# Mutating a minibinder against a DUF7344 protein

The target was a DUF7344 domain-containing protein from Halobacteria.

Target sequence: MPGDVPGPDDQTGSDTTWESHPTDQSPELTLTQIFTALANHRRRVMFECFRQYDDSVERSNLVDYVVTSESDSGTSDEEKEKEEEELHEQVAMDIHHNHLPRLTEMGLVEYDDRSTTIRYYGHPLLEAILEATTEAETEADQEPER

Starting binder sequence: SPEVRKYKKILRELKKKIEELLEILAGMSEDEDANAFYNFLKWLRSVIKKAIKANLSARKLRALVDVSKIRVDYIEKKANN

Folding the sequences together gives this model.
Amino acid sequence: MPGDVPGPDDQTGSDTTWESHPTDQSPELTLTQIFTALANHRRRVMFECFRQYDDSVERSNLVDYVVTSESDSGTSDEEKEKEEEELHEQVAMDIHHNHLPRLTEMGLVEYDDRSTTIRYYGHPLLEAILEATTEAETEADQEPER
Amino acid sequence: SPEVRKYKKILRELKKKIEELLEILAGMSEDEDANAFYNFLKWLRSVIKKAIKANLSARKLRALVDVSKIRVDYIEKKANN
Repeated sequence: MPGDVPGPDDQTGSDTTWESHPTDQSPELTLTQIFTALANHRRRVMFECFRQYDDSVERSNLVDYVVTSESDSGTSDEEKEKEEEELHEQVAMDIHHNHLPRLTEMGLVEYDDRSTTIRYYGHPLLEAILEATTEAETEADQEPER
Repeated sequence: SPEVRKYKKILRELKKKIEELLEILAGMSEDEDANAFYNFLKWLRSVIKKAIKANLSARKLRALVDVSKIRVDYIEKKANN
């Protein structure tokens, strides 16, 4: 049962859907925008994912990365399989309706709905904060002090 | 190392300022910008606590100080307005 649906009229989307040329090339986000971008754990995991790929991530791969990060130990049993599918849907919806629009408005990403691909532009300050915080954050597995 | 001790002292001072700011920002839950500041600072506080306990090089501690101090000062100015 093929979709048999012709593609949407996407030529209008490529010409008129956005005008973020200054934010597209500009690294001059405000500090408030940088804080907003980093203020959500899921968005921070999304940035981790973007930084590992060639600035282009297909949406389902991004969702899988986030789901894996939010799953316990990256290990699941059969009962968690159903919970993980539910989590997968929640993550996909949250990324699509909340995080991608917000990051697009800031000029940090560009989402192509036809290819379902996210192009990540980044920002030097964002990258510096993530780099400076990552190693300390992973040291949480040290034994607690007495 | 004296450099490690210096940067950890600065991080402890930043942590105290963050804790004060979190109390102020917690009262502003309707403001989306204030919520972003709150969540960012809560995350940054967690990172700073870990960095103080960890065996990080002076260079990595300095990098954390450098990115944190200006951001904390900015949020402090915004929260006091």

All structures and outcomes here were predicted by computer, and none was tested in the laboratory.

Mutant 1. The binder mutations Phe37→Arg/Lys78→Glu came out ahead of the starting design in the prediction. On helix 2, Phe37 had rested against target Thr32 and Phe35; arginine kept only Phe35, presumably through the hydrocarbon stem below its charged tip. Position 78, on helix 3, had no lasting contact before or after. The contacts did not explain the gain, and neither mutation could be credited alone. Both were carried forward as the working design.

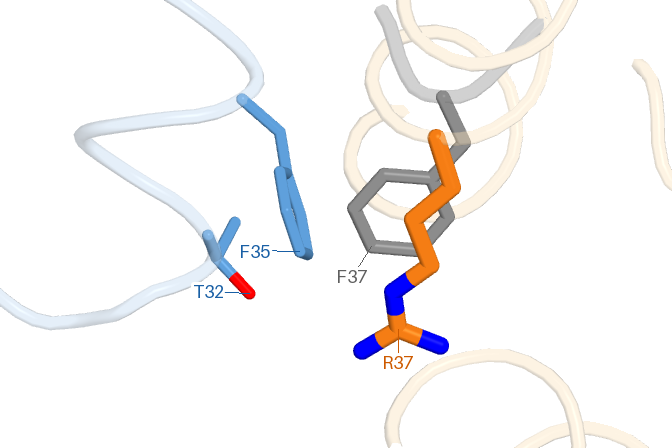
Phe37→Arg beside target Thr32 and Phe35, with the old side chain in gray, the new one in orange and target residues in blue. Throughout, dashed lines are the polar contacts of just the one model drawn; the text follows the consensus of the predictions, so the two can differ.

Mutant 2. Trp43→Tyr/Arg71→Ile came out about level in the prediction, so the working design stayed as it was. On helix 2, tyrosine preserved tryptophan's hydrogen bond to target Glu137 and its contacts with Arg44 and Thr133, but lost Leu38 and Ile129. On helix 3, isoleucine kept target Phe35 and exchanged Leu125 for Ile129. Binder Phe40 also reached target Ile129, so neighbouring side chains may have made up for the smaller ring.

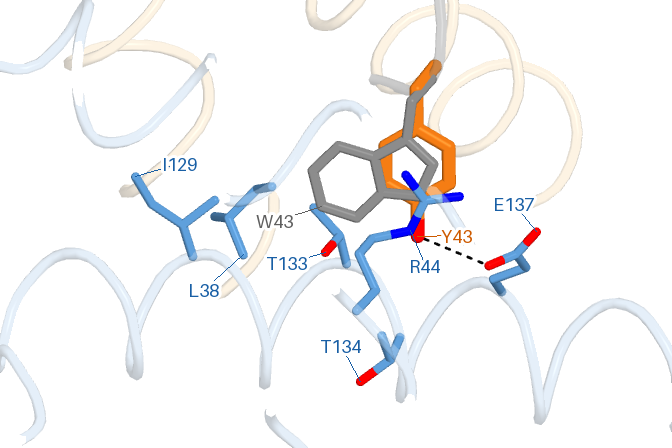
Trp43→Tyr with target Leu38, Arg44, Ile129, Thr133 and Glu137.

Mutant 3. Phe40→Leu/Tyr74→His was expected to be a much weaker binder and was dropped. Phe40, on helix 2, had lain against target Phe35 and Leu38, and Tyr74, on helix 3, against target Leu31 and Phe35. The mutant could not be placed reliably, leaving its contacts unknown. Shrinking both side chains over one hydrophobic patch was a plausible cause.

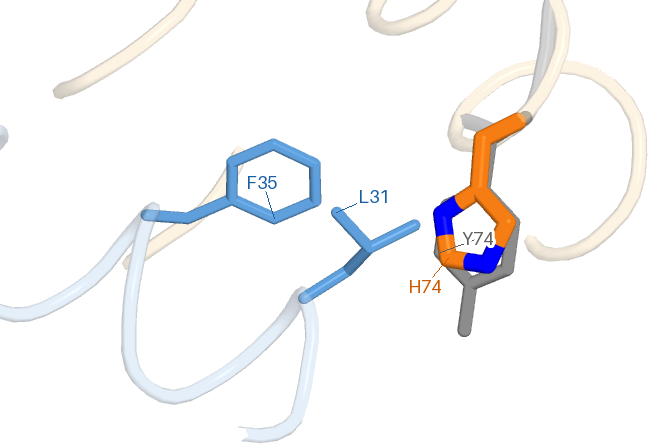
Tyr74→His beside target Leu31 and Phe35.

Mutant 4. With Phe40→Leu/Glu78→Met, the design fell far behind in the prediction, and no dependable binding arrangement emerged. Binder Glu78 had held no steady contact, so suspicion fell on the mutation shared with mutant 3. Leucine is hydrophobic too, but it lacks the flat ring that had met target Phe35 and Leu38.

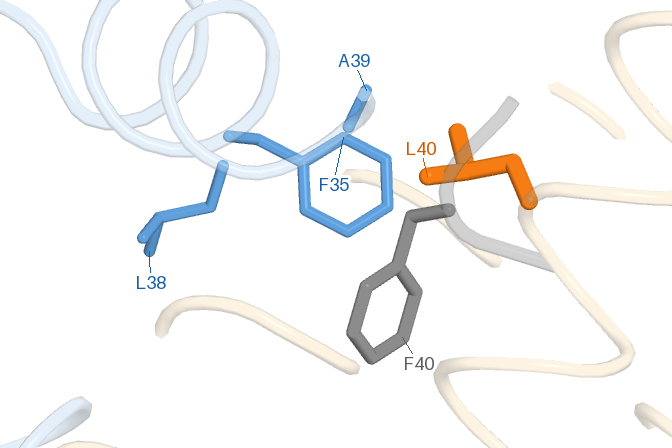
Phe40→Leu with target Phe35, Leu38 and Ala39.

Mutant 5. The prediction put Ala36→Pro/Lys60→Leu far behind the working design. Ala36, on helix 2, had touched target Phe35 and Thr36, while Lys60, on helix 3, had formed a salt bridge with target Glu135. Proline lacks the backbone amide hydrogen used in helical bonding, and leucine cannot pair with a charge. Either could have mattered, but the modelled complex was too uncertain to tell.

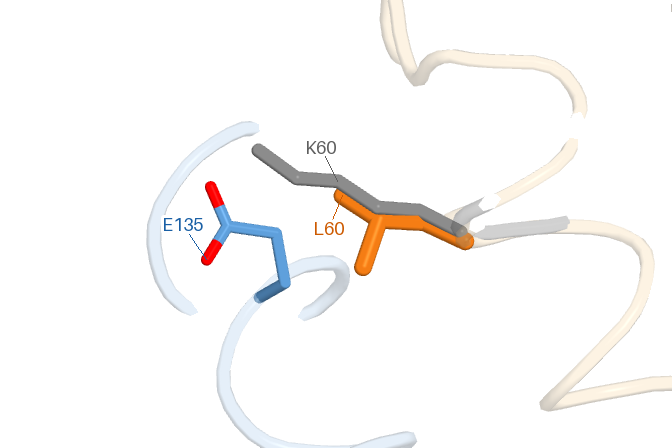
Lys60→Leu beside target Glu135.

Mutant 6. Ala51→Asn/Ala54→Leu was expected to bind much more weakly. Ala51, on helix 2, had grazed target Ala136, whereas asparagine found no steady partner. Loop position 54 traded a faint contact with target Glu139 for one with Ala136. Elsewhere, binder Trp43 lost its hydrogen bond to target Glu137, and binder Lys60 and Val67 lost some packing. The larger side chains may have disturbed how the helices sat.

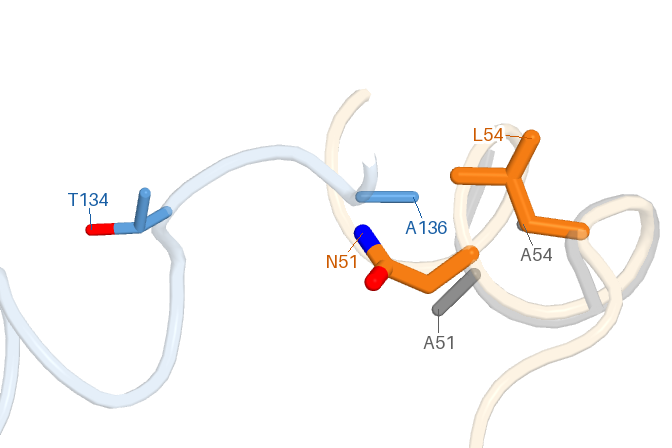
Ala51→Asn/Ala54→Leu near target Thr134 and Ala136.

Mutant 7. Phe40→Trp/Trp43→Ser came out far behind in the prediction, without a trustworthy placement. Binder Trp43 had spanned target Leu38, Arg44, Ile129 and Thr133 and hydrogen-bonded to Glu137, a reach that serine could not match. The larger ring at position 40 may also have crowded target Phe35 and Leu38. Moving the bulk one helical turn did not preserve the modelled fit.

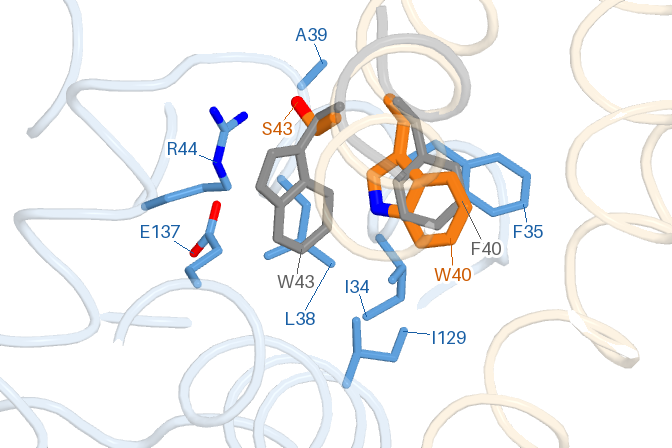
Phe40→Trp/Trp43→Ser among target Phe35, Leu38, Arg44, Ile129 and Glu137.

Mutant 8. A weaker binder was expected from Val47→Gly/Arg71→Glu, and it adopted a different orientation. Val47, on helix 2, had pressed against target Thr133 and Glu137; glycine only brushed Ala132 and Thr133. Glutamate at 71 kept target Phe35 but lost Leu125. Glycine tends to loosen helices, and an added negative charge may have been unwelcome on this acidic target.

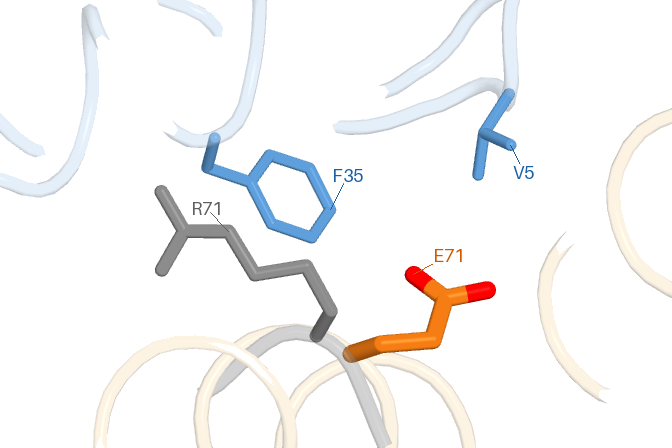
Arg71→Glu with target Val5 and Phe35.

Mutant 9. Ala63→Val/Leu64→Tyr trailed by a wide margin in the prediction. Both original helix 3 residues had lightly touched target Ala132, with Leu64 also skimming target Thr133. The mutant had no reliable position on the target. Light contact need not mean spare room, and the bulkier pair may have held the helices apart.

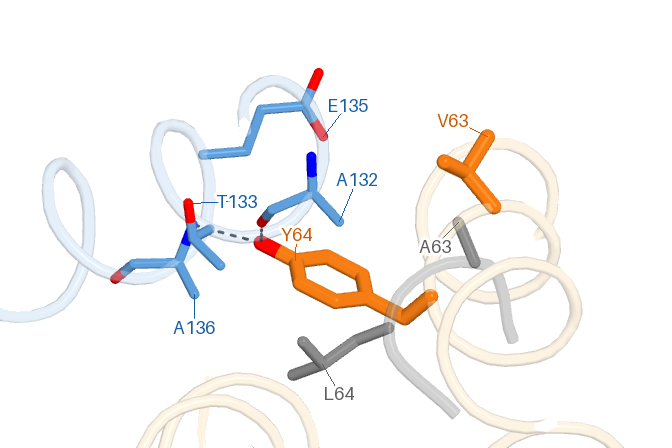
Ala63→Val/Leu64→Tyr near target Ala132, Thr133, Glu135 and Ala136.

Mutant 10. For Lys50→Leu/Leu64→Val, predicted binding was much weaker, and the new contacts could not be established. Lys50, on helix 2, had lain along target Glu137 and Ala140 and formed a salt bridge with Asp141. Leucine removed a positive charge facing this acidic stretch. Valine at 64, shorter and less suited to a helix than leucine, could also have contributed.

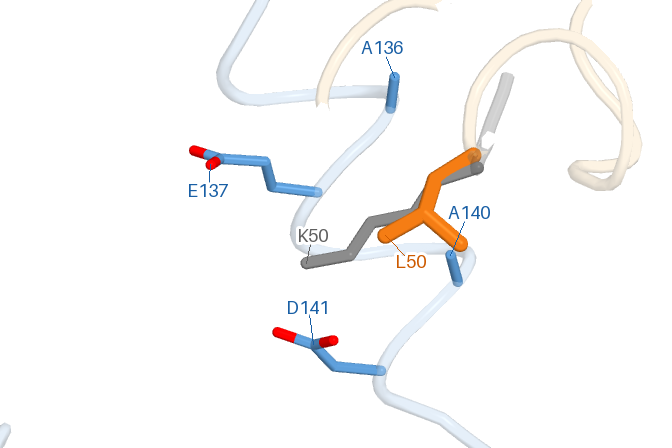
Lys50→Leu with target Ala136, Glu137, Ala140 and Asp141.

Mutant 11. Phe40→Leu/Ser46→Lys landed far behind in the prediction. Ser46, on helix 2, had made no persistent target contact. As in mutants 3 and 4, leucine replaced the ring facing target Phe35 and Leu38, and no credible complex resulted. The same result with different companions strongly implicated Phe40→Leu, although it was never tried alone.

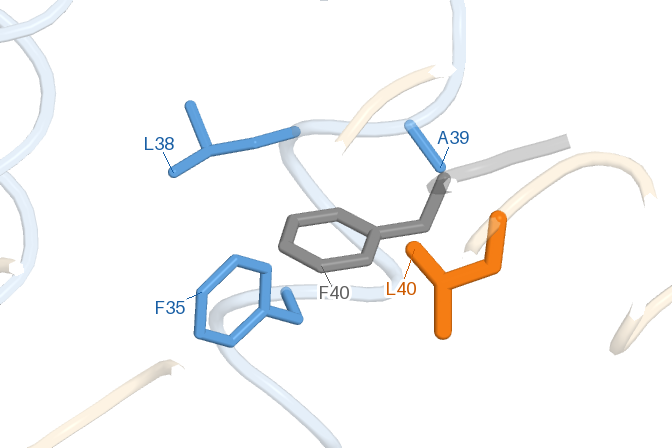
Phe40→Leu beside target Phe35, Leu38 and Ala39.

Mutant 12. Arg71→Met/Tyr74→His was expected to be a stronger binder, and both mutations joined the working design. Arginine had contacted target Phe35 and Leu125; methionine lay among Leu31, Ile34, Phe35 and Ile129, a hydrophobic patch that plausibly suited its flexible, uncharged chain. Histidine kept tyrosine's contacts with target Leu31 and Phe35 and added a hydrogen bond to Thr32. Binder Phe40, Leu64 and Ile70 gained packing, though Trp43 and Val67 lost some and Lys50 lost its salt bridge. The two mutations shared the credit, but histidine now looked less likely to have caused the drop in mutant 3.

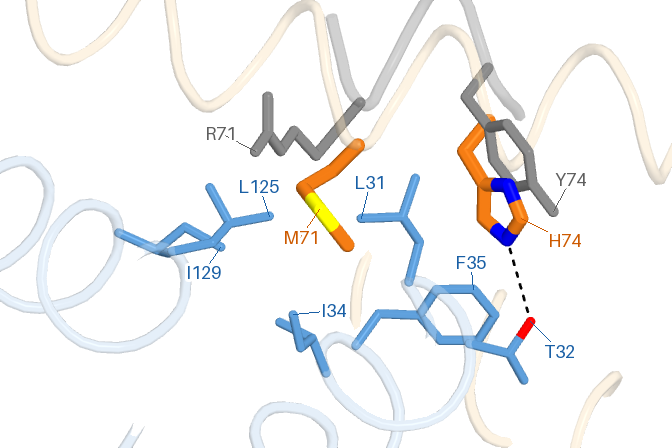
Arg71→Met/Tyr74→His among target Leu31, Thr32, Ile34, Phe35, Leu125 and Ile129.

Mutant 13. Phe40→Ala/Ala51→Tyr came out behind the new working design in the prediction. Alanine kept target Phe35 but lost Leu38 and Ala39. The binder shifted, and position 51, formerly just grazing target Ala136, now touched target Thr133 and hydrogen-bonded to the backbone of Ala132 and Thr134. Those bonds may have cushioned the loss of the ring. The setback was milder than with leucine at 40, but the background and companion mutation differed, so it did not show that alanine was preferred.

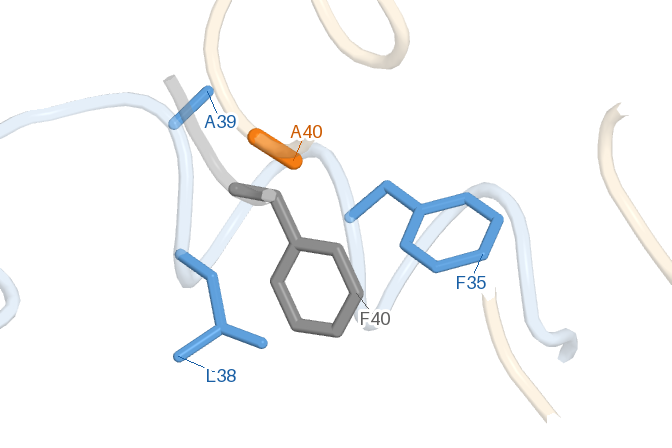
Phe40→Ala with target Phe35, Leu38 and Ala39.

Mutant 14. Much weaker binding was predicted for Ala63→Trp/Met71→Leu. Tryptophan settled against target Ala128 and Ala132, where alanine had scarcely reached Ala132. Leucine kept target Phe35 and Ile129 but gave up Leu31 and Ile34, and binder Ala36, Phe40 and Ile70 also lost contacts. Branched leucine may have lacked methionine's reach, or tryptophan may have gained its contacts at the expense of others.

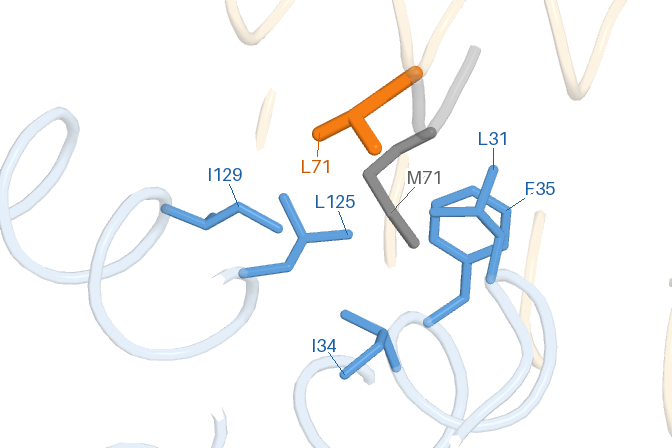
Met71→Leu among target Leu31, Ile34, Phe35, Leu125 and Ile129.

Mutant 15. Trp43→Asn/Leu56→Lys fell far behind in the prediction, and the binder moved on the target. Asparagine retained target Arg44 but lost Ile129 and Thr133. In the loop, Leu56 had rested on target Ala136 and Glu139; lysine kept Ala136 and hydrogen-bonded to the backbone of Glu135. Together with mutants 2 and 7, this suggested that position 43 needed a broad aromatic side chain.

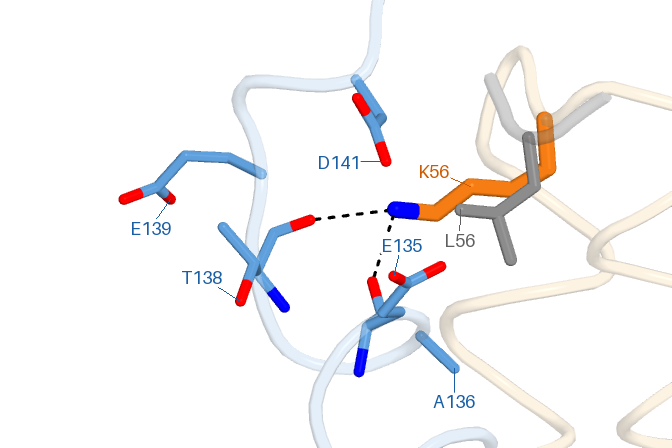
Leu56→Lys near target Glu135, Ala136 and Glu139.

Mutant 16. Leu56→Pro/His74→Asn was expected to be a weaker binder. Proline lost the loop's contacts with target Ala136 and Glu139, and the binder shifted. Asparagine kept target Leu31 but lost Phe35 and the hydrogen bond to Thr32. Both tyrosine and histidine had reached target Phe35, so a ring at 74 probably helped, although proline could also have accounted for the decline.

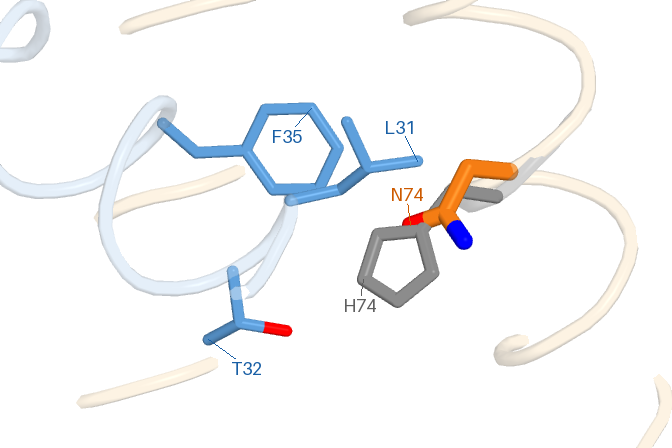
His74→Asn beside target Leu31, Thr32 and Phe35.

Mutant 17. The prediction placed Arg37→Trp/Ala63→Val far behind. Tryptophan added target Thr32 to the existing Phe35 contact, while valine, like alanine, only skimmed target Ala132. However, binder Ala36, Ile70 and Met71 lost contact with target Phe35, Leu125 and Leu31, respectively. As in mutant 14, extra bulk seemed to bring a local contact while loosening the hydrophobic packing around it.

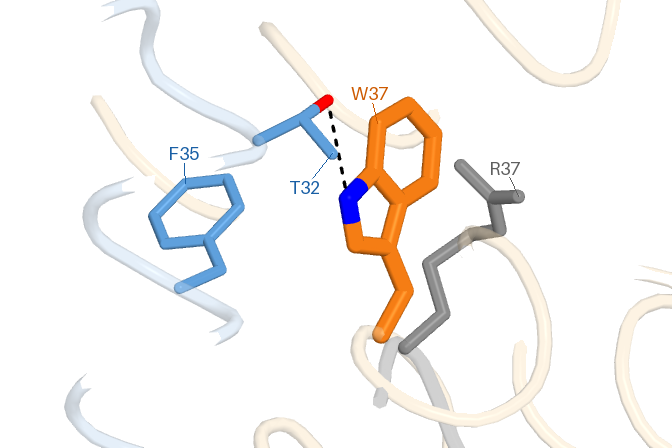
Arg37→Trp with target Thr32 and Phe35.

Mutant 18. Lys60→Tyr/Val67→Ser was expected to bind far more weakly. Tyrosine lay against target Glu131 and Glu135 but could not replace lysine's salt bridge. On helix 3, serine at 67 kept target Ile129 and exchanged Ala128 for Leu125, putting a polar group among hydrophobic ones. Either change may have been costly, and other losses included binder Met71's contact with target Leu31.

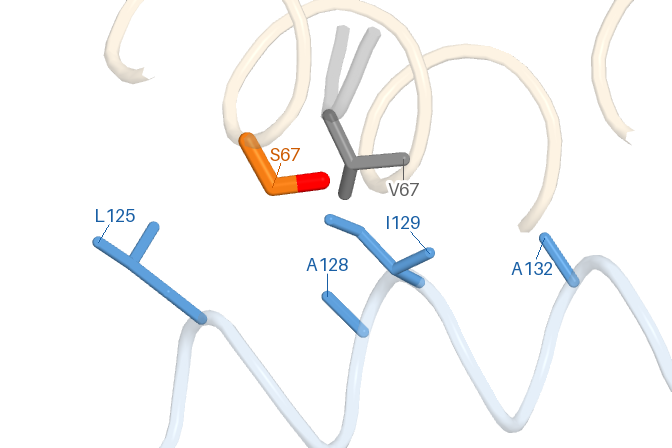
Val67→Ser among target Leu125, Ala128, Ile129 and Ala132.

The best design overall was mutant 12, which carried Phe37→Arg/Arg71→Met/Tyr74→His/Lys78→Glu. It came out far ahead of the start in the prediction, with a confidently modelled interface. In that complex, binder Glu78 joined His74 in hydrogen bonding to target Thr32, a contact not seen when the glutamate was introduced.

Final binder sequence: SPEVRKYKKILRELKKKIEELLEILAGMSEDEDANARYNFLKWLRSVIKKAIKANLSARKLRALVDVSKIMVDHIEKEANN

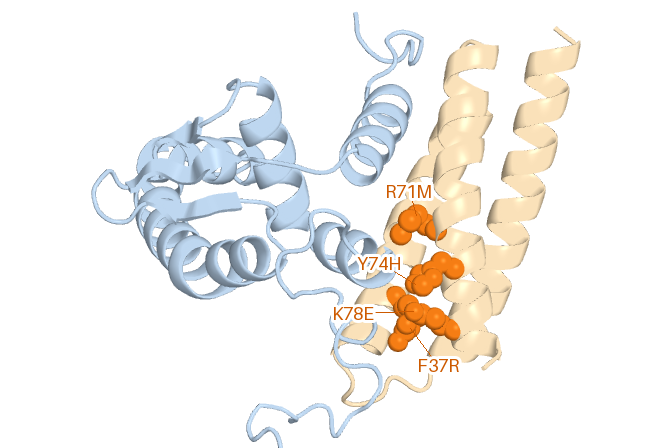
The whole final complex, with the target in pale blue, the binder in pale orange and side chains that differ from the start as orange spheres.

The predictions favored a binder that covered the target's hydrophobic patch of Leu31, Ile34, Phe35, Leu38, Leu125 and Ile129. On binder helix 2, that meant phenylalanine at 40 and a large aromatic residue at 43, either tryptophan or possibly tyrosine. On helix 3, it meant nonpolar Val67 and Ile70, with flexible methionine at 71 paired with histidine at 74, whose ring could both pack and hydrogen-bond. Toward the edges, they favored keeping Lys50 and Lys60 opposite the target's acidic residues, Leu56 in the loop, and the pair Arg37 and Glu78.

Because every mutant carried two mutations, the warnings about single positions remained inferences. The predictions argued most consistently against leucine at binder position 40, small polar residues at 43 and added bulk at 63. They also disfavored designs that enlarged Ala51 or Ala54, removed the interface lysines, or put proline or glycine at contacting positions.